In silico affinity maturation of a nanobody against a DUF1934 domain-containing protein

The target, a DUF1934 domain-containing protein, offers the binder a broad face of β-strands lined with greasy and aromatic side chains, edged by charged residues and a few polar loops. The binder is a nanobody, a single antibody domain that makes contact mainly through three loops, CDR1, CDR2 and CDR3. Residues in both chains are numbered sequentially along the sequences shown.

Target sequence: MTSQEIEIEWVSRIPGSRSPLRMSLRGRLKEGTDGFYLTYRAEGASQYIIKFTKGEALIRRRGQYPLRQPLKLGKSLHGKLGTPSGNLATEAAAESITATWSPESGSGAAGLVYRLNIQGEDAGTFRITWSFMRL

Starting binder sequence: EVQLVESGGGLVQAGGSLGLSCSASGLIFRFYWMGWYRQAPGKQREFVARILNDGSTDYADTVKGRFTISRDNAKNTVYLQMNSLKPEDTAVYYCSSEIPMQPPYWGQGTLVTVSS

A model of the two together, with the target as the first chain:
């Protein structure tokens, strides 16, 4: 088990915005047999747990608004977002999933490109990258 | 860049009314769930109201029947009408926006003070 403390630069590009959204976060990386996990907290104390494997990702968020969204390259998959008034269905079609980690340099990166459908309407293409390094 | 800008805060007497607005930019507003939260000094930020992209609404029990959230997608604006205000409603009110797989975005806040 190789859970390690990391610094994360999170960057997102959303439809309708000319500038990316950025956060610098601290978290942990855990190696698995077929990939790795990132765990971190974002604003509002929500804990994210993201698993990356080849061509797949699973995004989970714990807290007041729990989220479970599987992603698989070339597929449209349903997820679930919890709210105080009940669960809402989500749907994401992954167009790109990349993930690398180098134990030797203590650095890595992950990226998602996905199309999001909200209540049957195409909300456009979103891009998220994580760049991370061992502290 | 995503920006949420609240306005309409101020001083009001107990029993009075006040309307807040929040203008959003840098996002395609009609897809976002918009909300209001508040934070009194020394307390945790608490949920007040939310309006989903389909227009459905949800309210904290403490404000139900007194507060109304609404949205105008043509103006990229969400509103909070606050009636029958009480001193306990005194707080900084924050606008929020959310879409699945992104963290929530927050405005800078606007202060509401309800005097007795």
């Amino acid at each position: 088990m190789t859970s390690q403390e990391i610094e994360i630069e999170w960057v997102s590009r959303i439809p309708g915005s000319r500038s990316p959204l950025r956060m610098s976060l601290r978290g942990r990386l855990k190696e698995g047999t077929d990939g790795f996990y990132l765990t971190y907290r974002a604003e509002g104390a929500s804990q994210y747990i993201i698993k990356f494997t080849k061509g797949e990702a699973l995004i989970r968020r714990r807290g007041q608004y729990p989220l479970r969204q599987p992603l698989k390259l070339g597929k449209s998959l349903h997820g679930k977002l919890g709210t105080p008034s009940g669960n809402l269905a989500t749907e994401a079609a992954a167009e790109s999933i990349t993930a690398t980690w180098s134990p030797e340099s203590g650095s890595g990166a992950a990226g998602l490109v996905y199309r999001l459908n909200i209540q049957g309407e195409d909300a456009g293409t979103f891009r998220i990258t994580w760049s991370f390094m061992r502290l | 860049e995503v920006q949420l800008v609240e306005s309409g805060g101020g001083l009001v007497q107990a029993g009075g009314s006040l309307g807040l607005s929040c203008s959003a930019s840098g996002l395609i507003f009609r897809f976002y769930w918009m909300g209001w939260y508040r934070q009194a000094p020394g307390k945790q930020r608490e949920f007040v109201a939310r309006i989903l992209n389909d227009g459905s609404t949800d309210y904290a029990d403490t404000v139900k029947g007194r507060f109304t959230i609404s949205r105008d997608n043509a103006k990229n604006t969400v509103y909070l009408q606050m009636n029958s205000l009480k001193p306990e409603d005194t707080a900084v009110y924050y606008c929020s926006s959310e879409i699945p797989m992104q963290p929530p975005y927050w405005g800078q806040g606007t202060l509401v003070t309800v005097s007795s």

In the starting model, CDR3 of the binder covered most of the strand face. Its Ile99 lay against the target's Leu116, Ile118 and Phe126, its Met101 against Ile59, Gln69 and Tyr114, and its Glu98 formed a salt bridge with Arg61. CDR1 sat over the edge formed by the target's Glu121, Asp122 and Ala123, while CDR2 reached toward Tyr65 and Gln119. All structures and binding effects described here were computed by a model, not measured, so whether any of these designs really binds is unknown. Each variant was built on the best design so far, called the template, and replaced it only if it was predicted to bind better.

Variant 1. Grafting F31Y onto the template was predicted to loosen its grip on the target by a large margin, so the template stayed as it was. Phe31 of the binder's CDR1 rested on the target's Glu121, Asp122 and Ala123. With tyrosine there, the model could not settle on a reliable placement, so no new contacts can be read. Tyrosine keeps the ring but adds a polar hydroxyl, which may have been poorly accommodated at this spot.

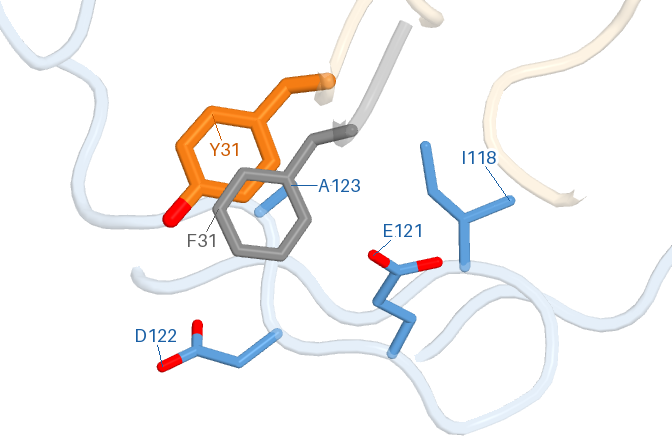
This close-up shows F31Y, with the old side chain in gray, the new one in orange and the target's Ile118, Glu121, Asp122 and Ala123 in blue. Only one of the repeated predictions is pictured each time, with dashes for its possible hydrogen bonds; the text follows the consensus of the predictions, so the two can differ.

Variant 2. The predicted effect of P100S on binding was strongly unfavorable, and the mutation was not kept. Pro100, in CDR3 of the binder, leaned on the target's Thr90. The serine variant gave no trustworthy pose. Serine is smaller and more polar than proline, so it probably offered less nonpolar surface, although one lost contact hardly accounts for so large a drop.

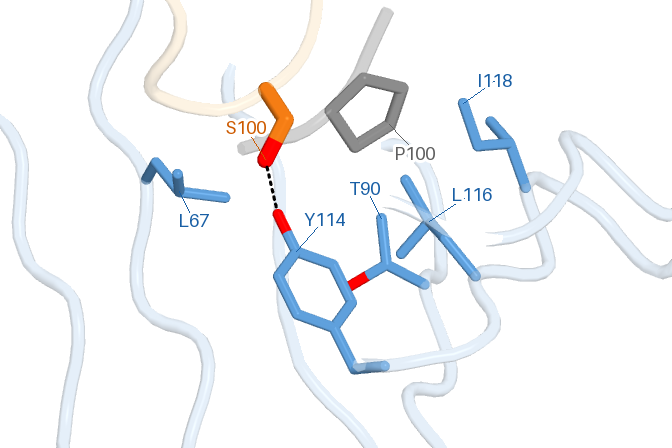
This close-up shows P100S beside the target's Leu67, Thr90, Tyr114, Leu116 and Ile118.

Variant 3. R50E was a predicted gain for binding, and it became part of the template. Arg50, in CDR2 of the binder, had hydrogen-bonded to the target's Tyr65 and lain against it. Glu50 turned to the neighboring loop instead, where its side chain hydrogen-bonded to Thr83 and Ser85, including the backbone of Ser85, and touched Pro84. Nearby, the binder's Phe47 also met Pro84 and its Asp58 met Ser85. A shorter, acidic side chain appears to suit this polar loop better than a long basic one.

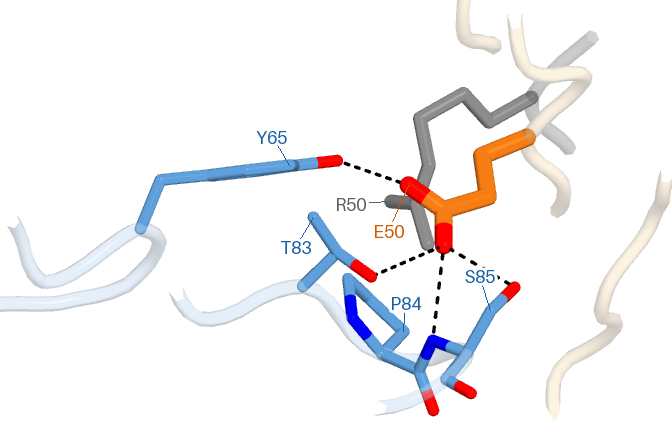
This close-up shows R50E beside the target's Tyr65, Thr83, Pro84 and Ser85.

Variant 4. Taken alone, the F31L variant was predicted to bind the target much less tightly than the template, which was left unchanged. In the updated template, Phe31 of the binder touched the target's Ile118, Glu121 and Ala123. Leu31 kept the last two but lost Ile118. Elsewhere, the binder's Glu50 gave up its hydrogen bond to Thr83. Leucine is greasy but has no aromatic ring, and the loss of that flat surface may be part of the cost.

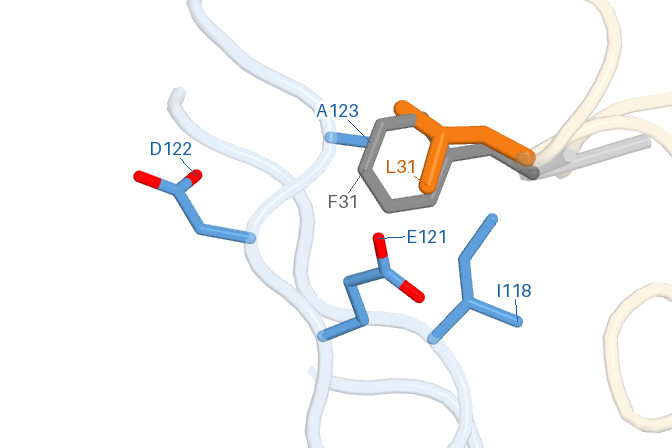
This close-up shows F31L beside the target's Ile118, Glu121, Asp122 and Ala123.

Variant 5. P103L passed through the model with its predicted affinity flagged up, and the mutation was carried forward. Pro103, in CDR3 of the binder, had touched the target's Trp10 and Glu43. Leu103 kept Trp10 and added Met23, Leu25 and Tyr48, exchanging an acidic neighbor for largely nonpolar ones. The binder's Arg45 took up Glu43 in a salt bridge, while Glu50 lost its hydrogen bond to Thr83. The likely reason for the gain is that leucine's larger, greasy side chain filled more of this nonpolar patch.

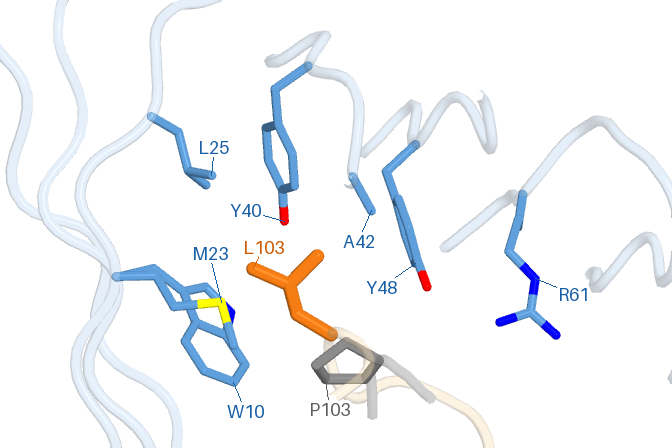
This close-up shows P103L beside the target's Trp10, Met23, Leu25, Tyr40, Ala42, Tyr48 and Arg61.

Variant 6. Grafting W33F and N53Y together onto the template was predicted to improve its grip on the target, and both mutations were kept. In CDR1, Trp33 of the binder had touched the target's Tyr65 and Leu81; Phe33 held both and added Leu88. In CDR2, Asn53 had made only marginal contact with Ile118 and Gln119, whereas Tyr53 lay firmly against them. The binder's Tyr37 also gained a hydrogen bond to Gln64. Tyrosine's larger aromatic surface plausibly helped at position 53, but the two changes arrived together, so the gain cannot be divided between them.

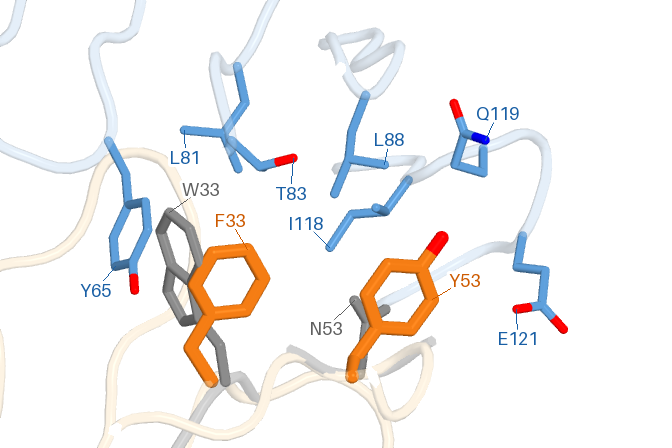
This close-up shows W33F and N53Y beside the target's Tyr65, Leu81, Thr83, Leu88, Ile118, Gln119 and Glu121.

Variant 7. The predicted effect of Q102M on binding was strongly unfavorable, and the template stood. Gln102, in CDR3 of the binder, hydrogen-bonded through its side chain to the target's Ser12 and Tyr114 and through its backbone to Tyr48, while also touching Phe126 and Ile128. The methionine variant had no dependable pose. Methionine is similar in length but cannot replace glutamine's side-chain hydrogen bonds, which probably left Ser12 and Tyr114 without their polar partner.

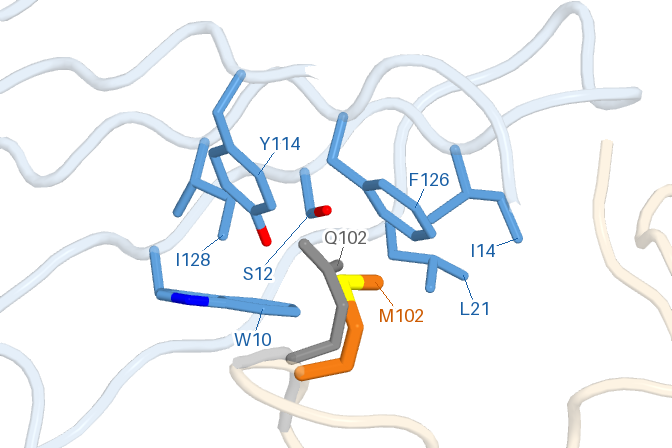
This close-up shows Q102M beside the target's Trp10, Ser12, Ile14, Leu21, Tyr114, Phe126 and Ile128.

Variant 8. F31Y, now tried in the newer template, was a predicted loss for binding and was not adopted. This time a pose was obtained. Tyr31 of the binder hydrogen-bonded to the backbone of the target's Asp122 and still touched Ala123, but it no longer lay against Glu121. The new hydrogen bond apparently did not repay what the more polar ring gave up.

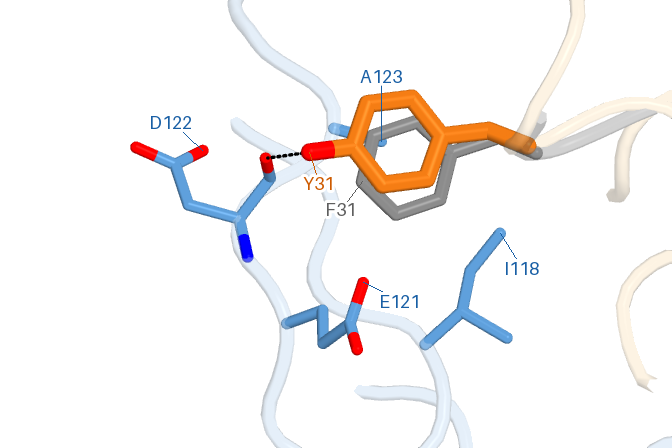
This close-up shows F31Y in the newer template, beside the target's Ile118, Glu121, Asp122 and Ala123.

Variant 9. Taken alone, the F31I variant was predicted to bind the target less tightly than the template, which was retained. Of the three target residues that Phe31 touched, Ile31 held only Ala123, losing Glu121 and Asp122. The binder's Phe33 also lost its contacts with Tyr65 and Leu88, and its Val2 lost Ile14. Isoleucine is smaller than phenylalanine and not aromatic, so it probably covered too little of this edge.

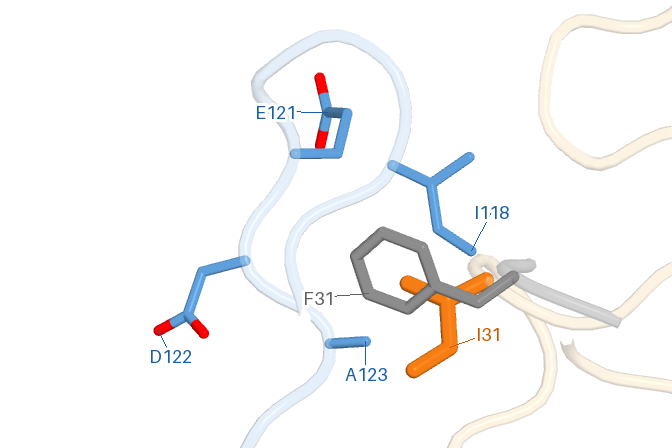
This close-up shows F31I beside the target's Ile118, Glu121, Asp122 and Ala123.

Variant 10. L103P, which restored the original proline, came through the model with its predicted affinity flagged sharply down, and Leu103 was kept. By this stage Leu103 of the binder touched the target's Trp10, Met23, Leu25, Tyr40 and Tyr48. Pro103 held only Trp10 and returned to Glu43. The smaller side chain probably left much of the greasy patch uncovered, in keeping with the gain predicted when leucine was first introduced.

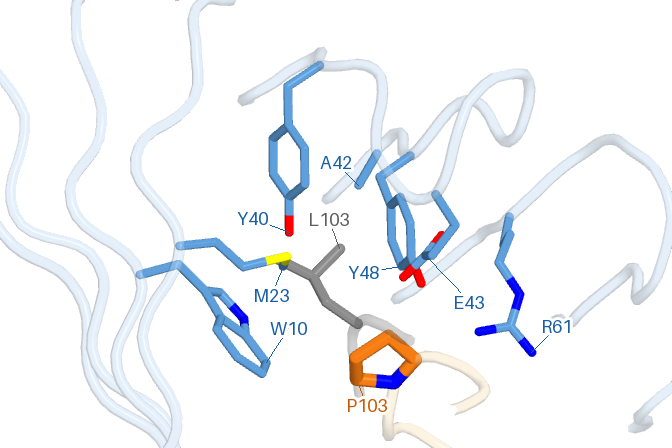
This close-up shows L103P beside the target's Trp10, Met23, Tyr40, Ala42, Glu43, Tyr48 and Arg61.

Variant 11. Grafting E98I onto the template was predicted to loosen its grip on the target severely, and the mutation was dropped. Glu98, in CDR3 of the binder, formed a salt bridge with the target's Arg61. Ile98 touched Tyr65 instead, and the binder's Asp58 lost its hydrogen bond to Gln64. Isoleucine carries no charge, so Arg61 was probably left without its ionic partner.

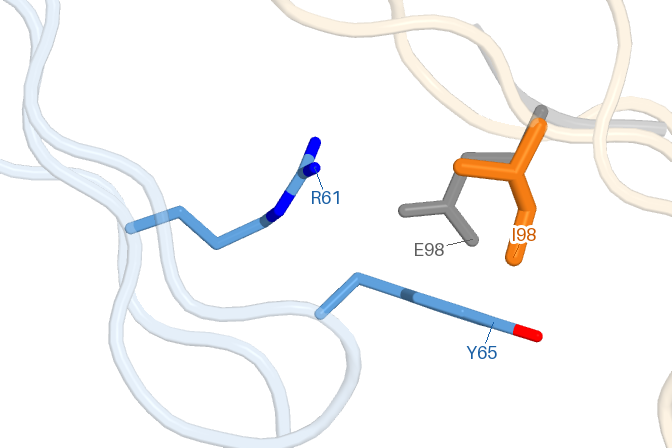
This close-up shows E98I beside the target's Arg61 and Tyr65.

Variant 12. The predicted effect of M101L on binding was null, so the template was not replaced. Met101, in CDR3 of the binder, touched the target's Ile59, Gln69, Leu71, Ala92 and Tyr114. Leu101 kept Ile59, Gln69 and Tyr114, lost Leu71 and Ala92, and gained Leu67. Both side chains are nonpolar and of similar size, which may be why the exchange made little difference.

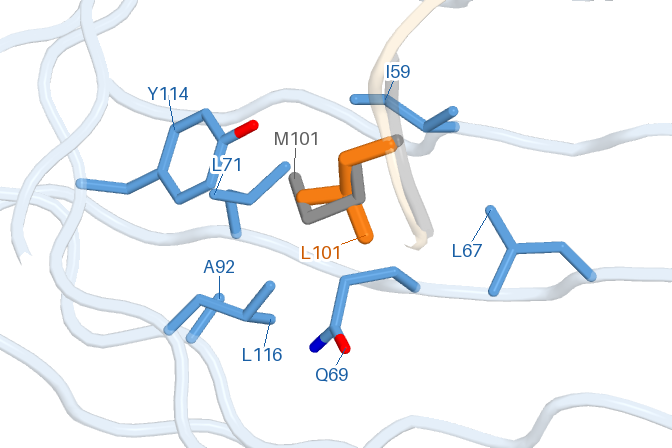
This close-up shows M101L beside the target's Ile59, Leu67, Gln69, Leu71, Ala92, Tyr114 and Leu116.

Variant 13. F33L was a predicted loss for binding, and Phe33 remained in the template. In CDR1 of the binder, Phe33 touched the target's Tyr65, Leu81 and Leu88, while Leu33 held only Tyr65. The binder's Asp58 also lost its hydrogen bond to Gln64. Leucine's smaller, non-aromatic side chain seems to have covered less of this patch.

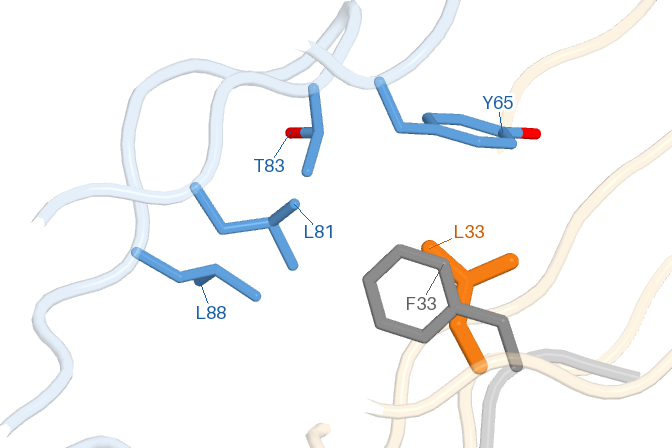
This close-up shows F33L beside the target's Tyr65, Leu81, Thr83 and Leu88.

Variant 14. Taken alone, the M101E variant was predicted to bind the target far less tightly than the template, which stayed in place. Glu101 of the binder touched the target's Ile59, Leu67, Gln69 and Tyr114, exactly the four residues that leucine had met at this position. The list of contacts therefore does not explain the drop. The likelier cause is the negative charge, which is costly to bury among mostly nonpolar neighbors.

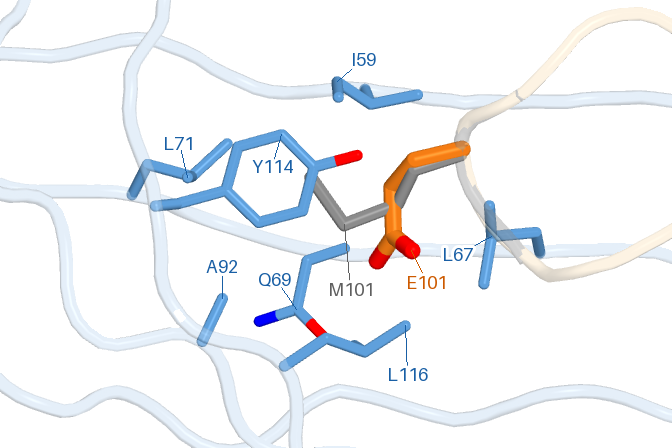
This close-up shows M101E beside the target's Ile59, Leu67, Gln69, Leu71, Ala92, Tyr114 and Leu116.

Variant 15. F31G was run through the model and its predicted affinity was flagged steeply down, so Phe31 was kept. Phe31 of the binder covered the target's Glu121, Asp122 and Ala123, and the glycine variant yielded no reliable pose. Glycine has no side chain beyond a hydrogen atom, so it could not have replaced the ring's contacts.

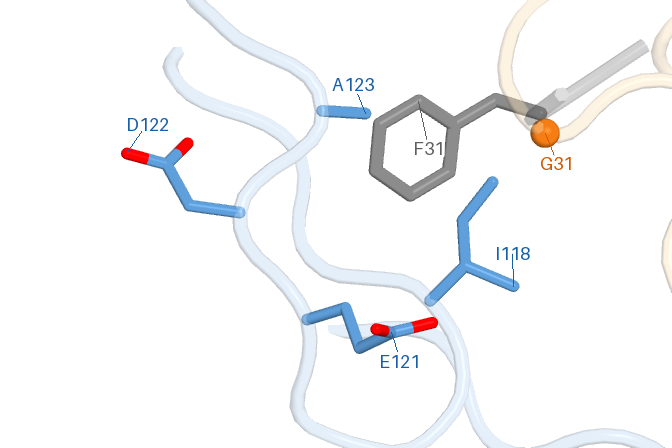
This close-up shows F31G laid onto the template's pose, beside the target's Ile118, Glu121, Asp122 and Ala123.

Variant 16. Grafting Q102L onto the template was predicted to loosen its grip on the target by a wide margin, and Gln102 was retained. As with methionine, the model found no pose it could trust. Leucine too is unable to make the side-chain hydrogen bonds that Gln102 of the binder formed with the target's Ser12 and Tyr114, which is the probable reason for the loss.

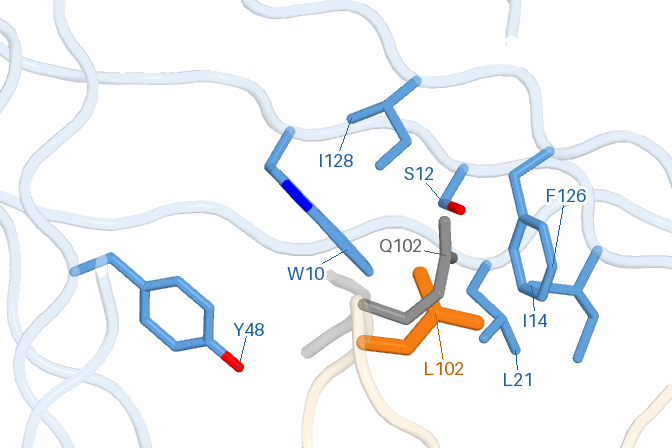
This close-up shows Q102L beside the target's Trp10, Ser12, Ile14, Leu21, Tyr48, Phe126 and Ile128.

The best design overall was the template reached with variant 6, which carried R50E, P103L, W33F and N53Y. It was predicted to bind far better than the starting design.

Final binder sequence: EVQLVESGGGLVQAGGSLGLSCSASGLIFRFYFMGWYRQAPGKQREFVAEILYDGSTDYADTVKGRFTISRDNAKNTVYLQMNSLKPEDTAVYYCSSEIPMQLPYWGQGTLVTVSS

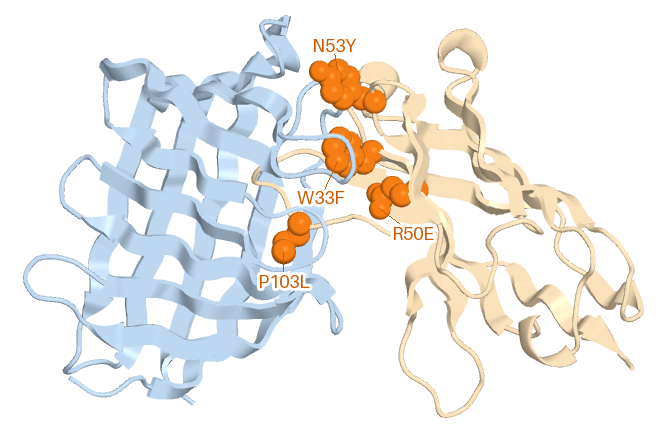
The whole final complex is shown with the target in pale blue, the binder in pale orange and the side chains that differ from the start as orange spheres.

What this target wants from a binder

The predictions favor a binder whose CDR3 matches the strand face residue by residue. Position 103 wants a greasy side chain larger than proline: leucine was preferred in both directions of the exchange, over the target's Trp10, Met23, Leu25, Tyr40 and Tyr48. Position 101 accepts methionine or leucine about equally, but an acidic side chain should be avoided there. Position 102 calls for glutamine, since neither methionine nor leucine could stand in for it opposite Ser12 and Tyr114. Position 98 favors glutamate to pair with Arg61, although only isoleucine was tried against it. Proline is preferred to serine at position 100, for reasons the contacts leave unclear.

In CDR1, position 31 favors phenylalanine against the edge at Glu121, Asp122 and Ala123. Tyrosine, leucine, isoleucine and glycine were all predicted to be worse, so both the ring and its lack of a hydroxyl seem to matter. At position 33, phenylalanine was preferred to leucine, but its advantage over tryptophan is unproven because W33F was tested only together with N53Y. The same doubt applies to tyrosine at position 53, despite its fuller contact with Ile118 and Gln119.

In CDR2, glutamate was preferred to arginine at position 50. Its partners shifted as the design changed, from Thr83 and Ser85 at first to Tyr65 in the final model, so the preference for an acidic residue is better supported than any single hydrogen bond. In general, the predictions favor filling the nonpolar patches, keeping polar or charged side chains where they have a partner, and avoiding both buried charge without a partner and greasy replacements for residues that hold hydrogen bonds or salt bridges.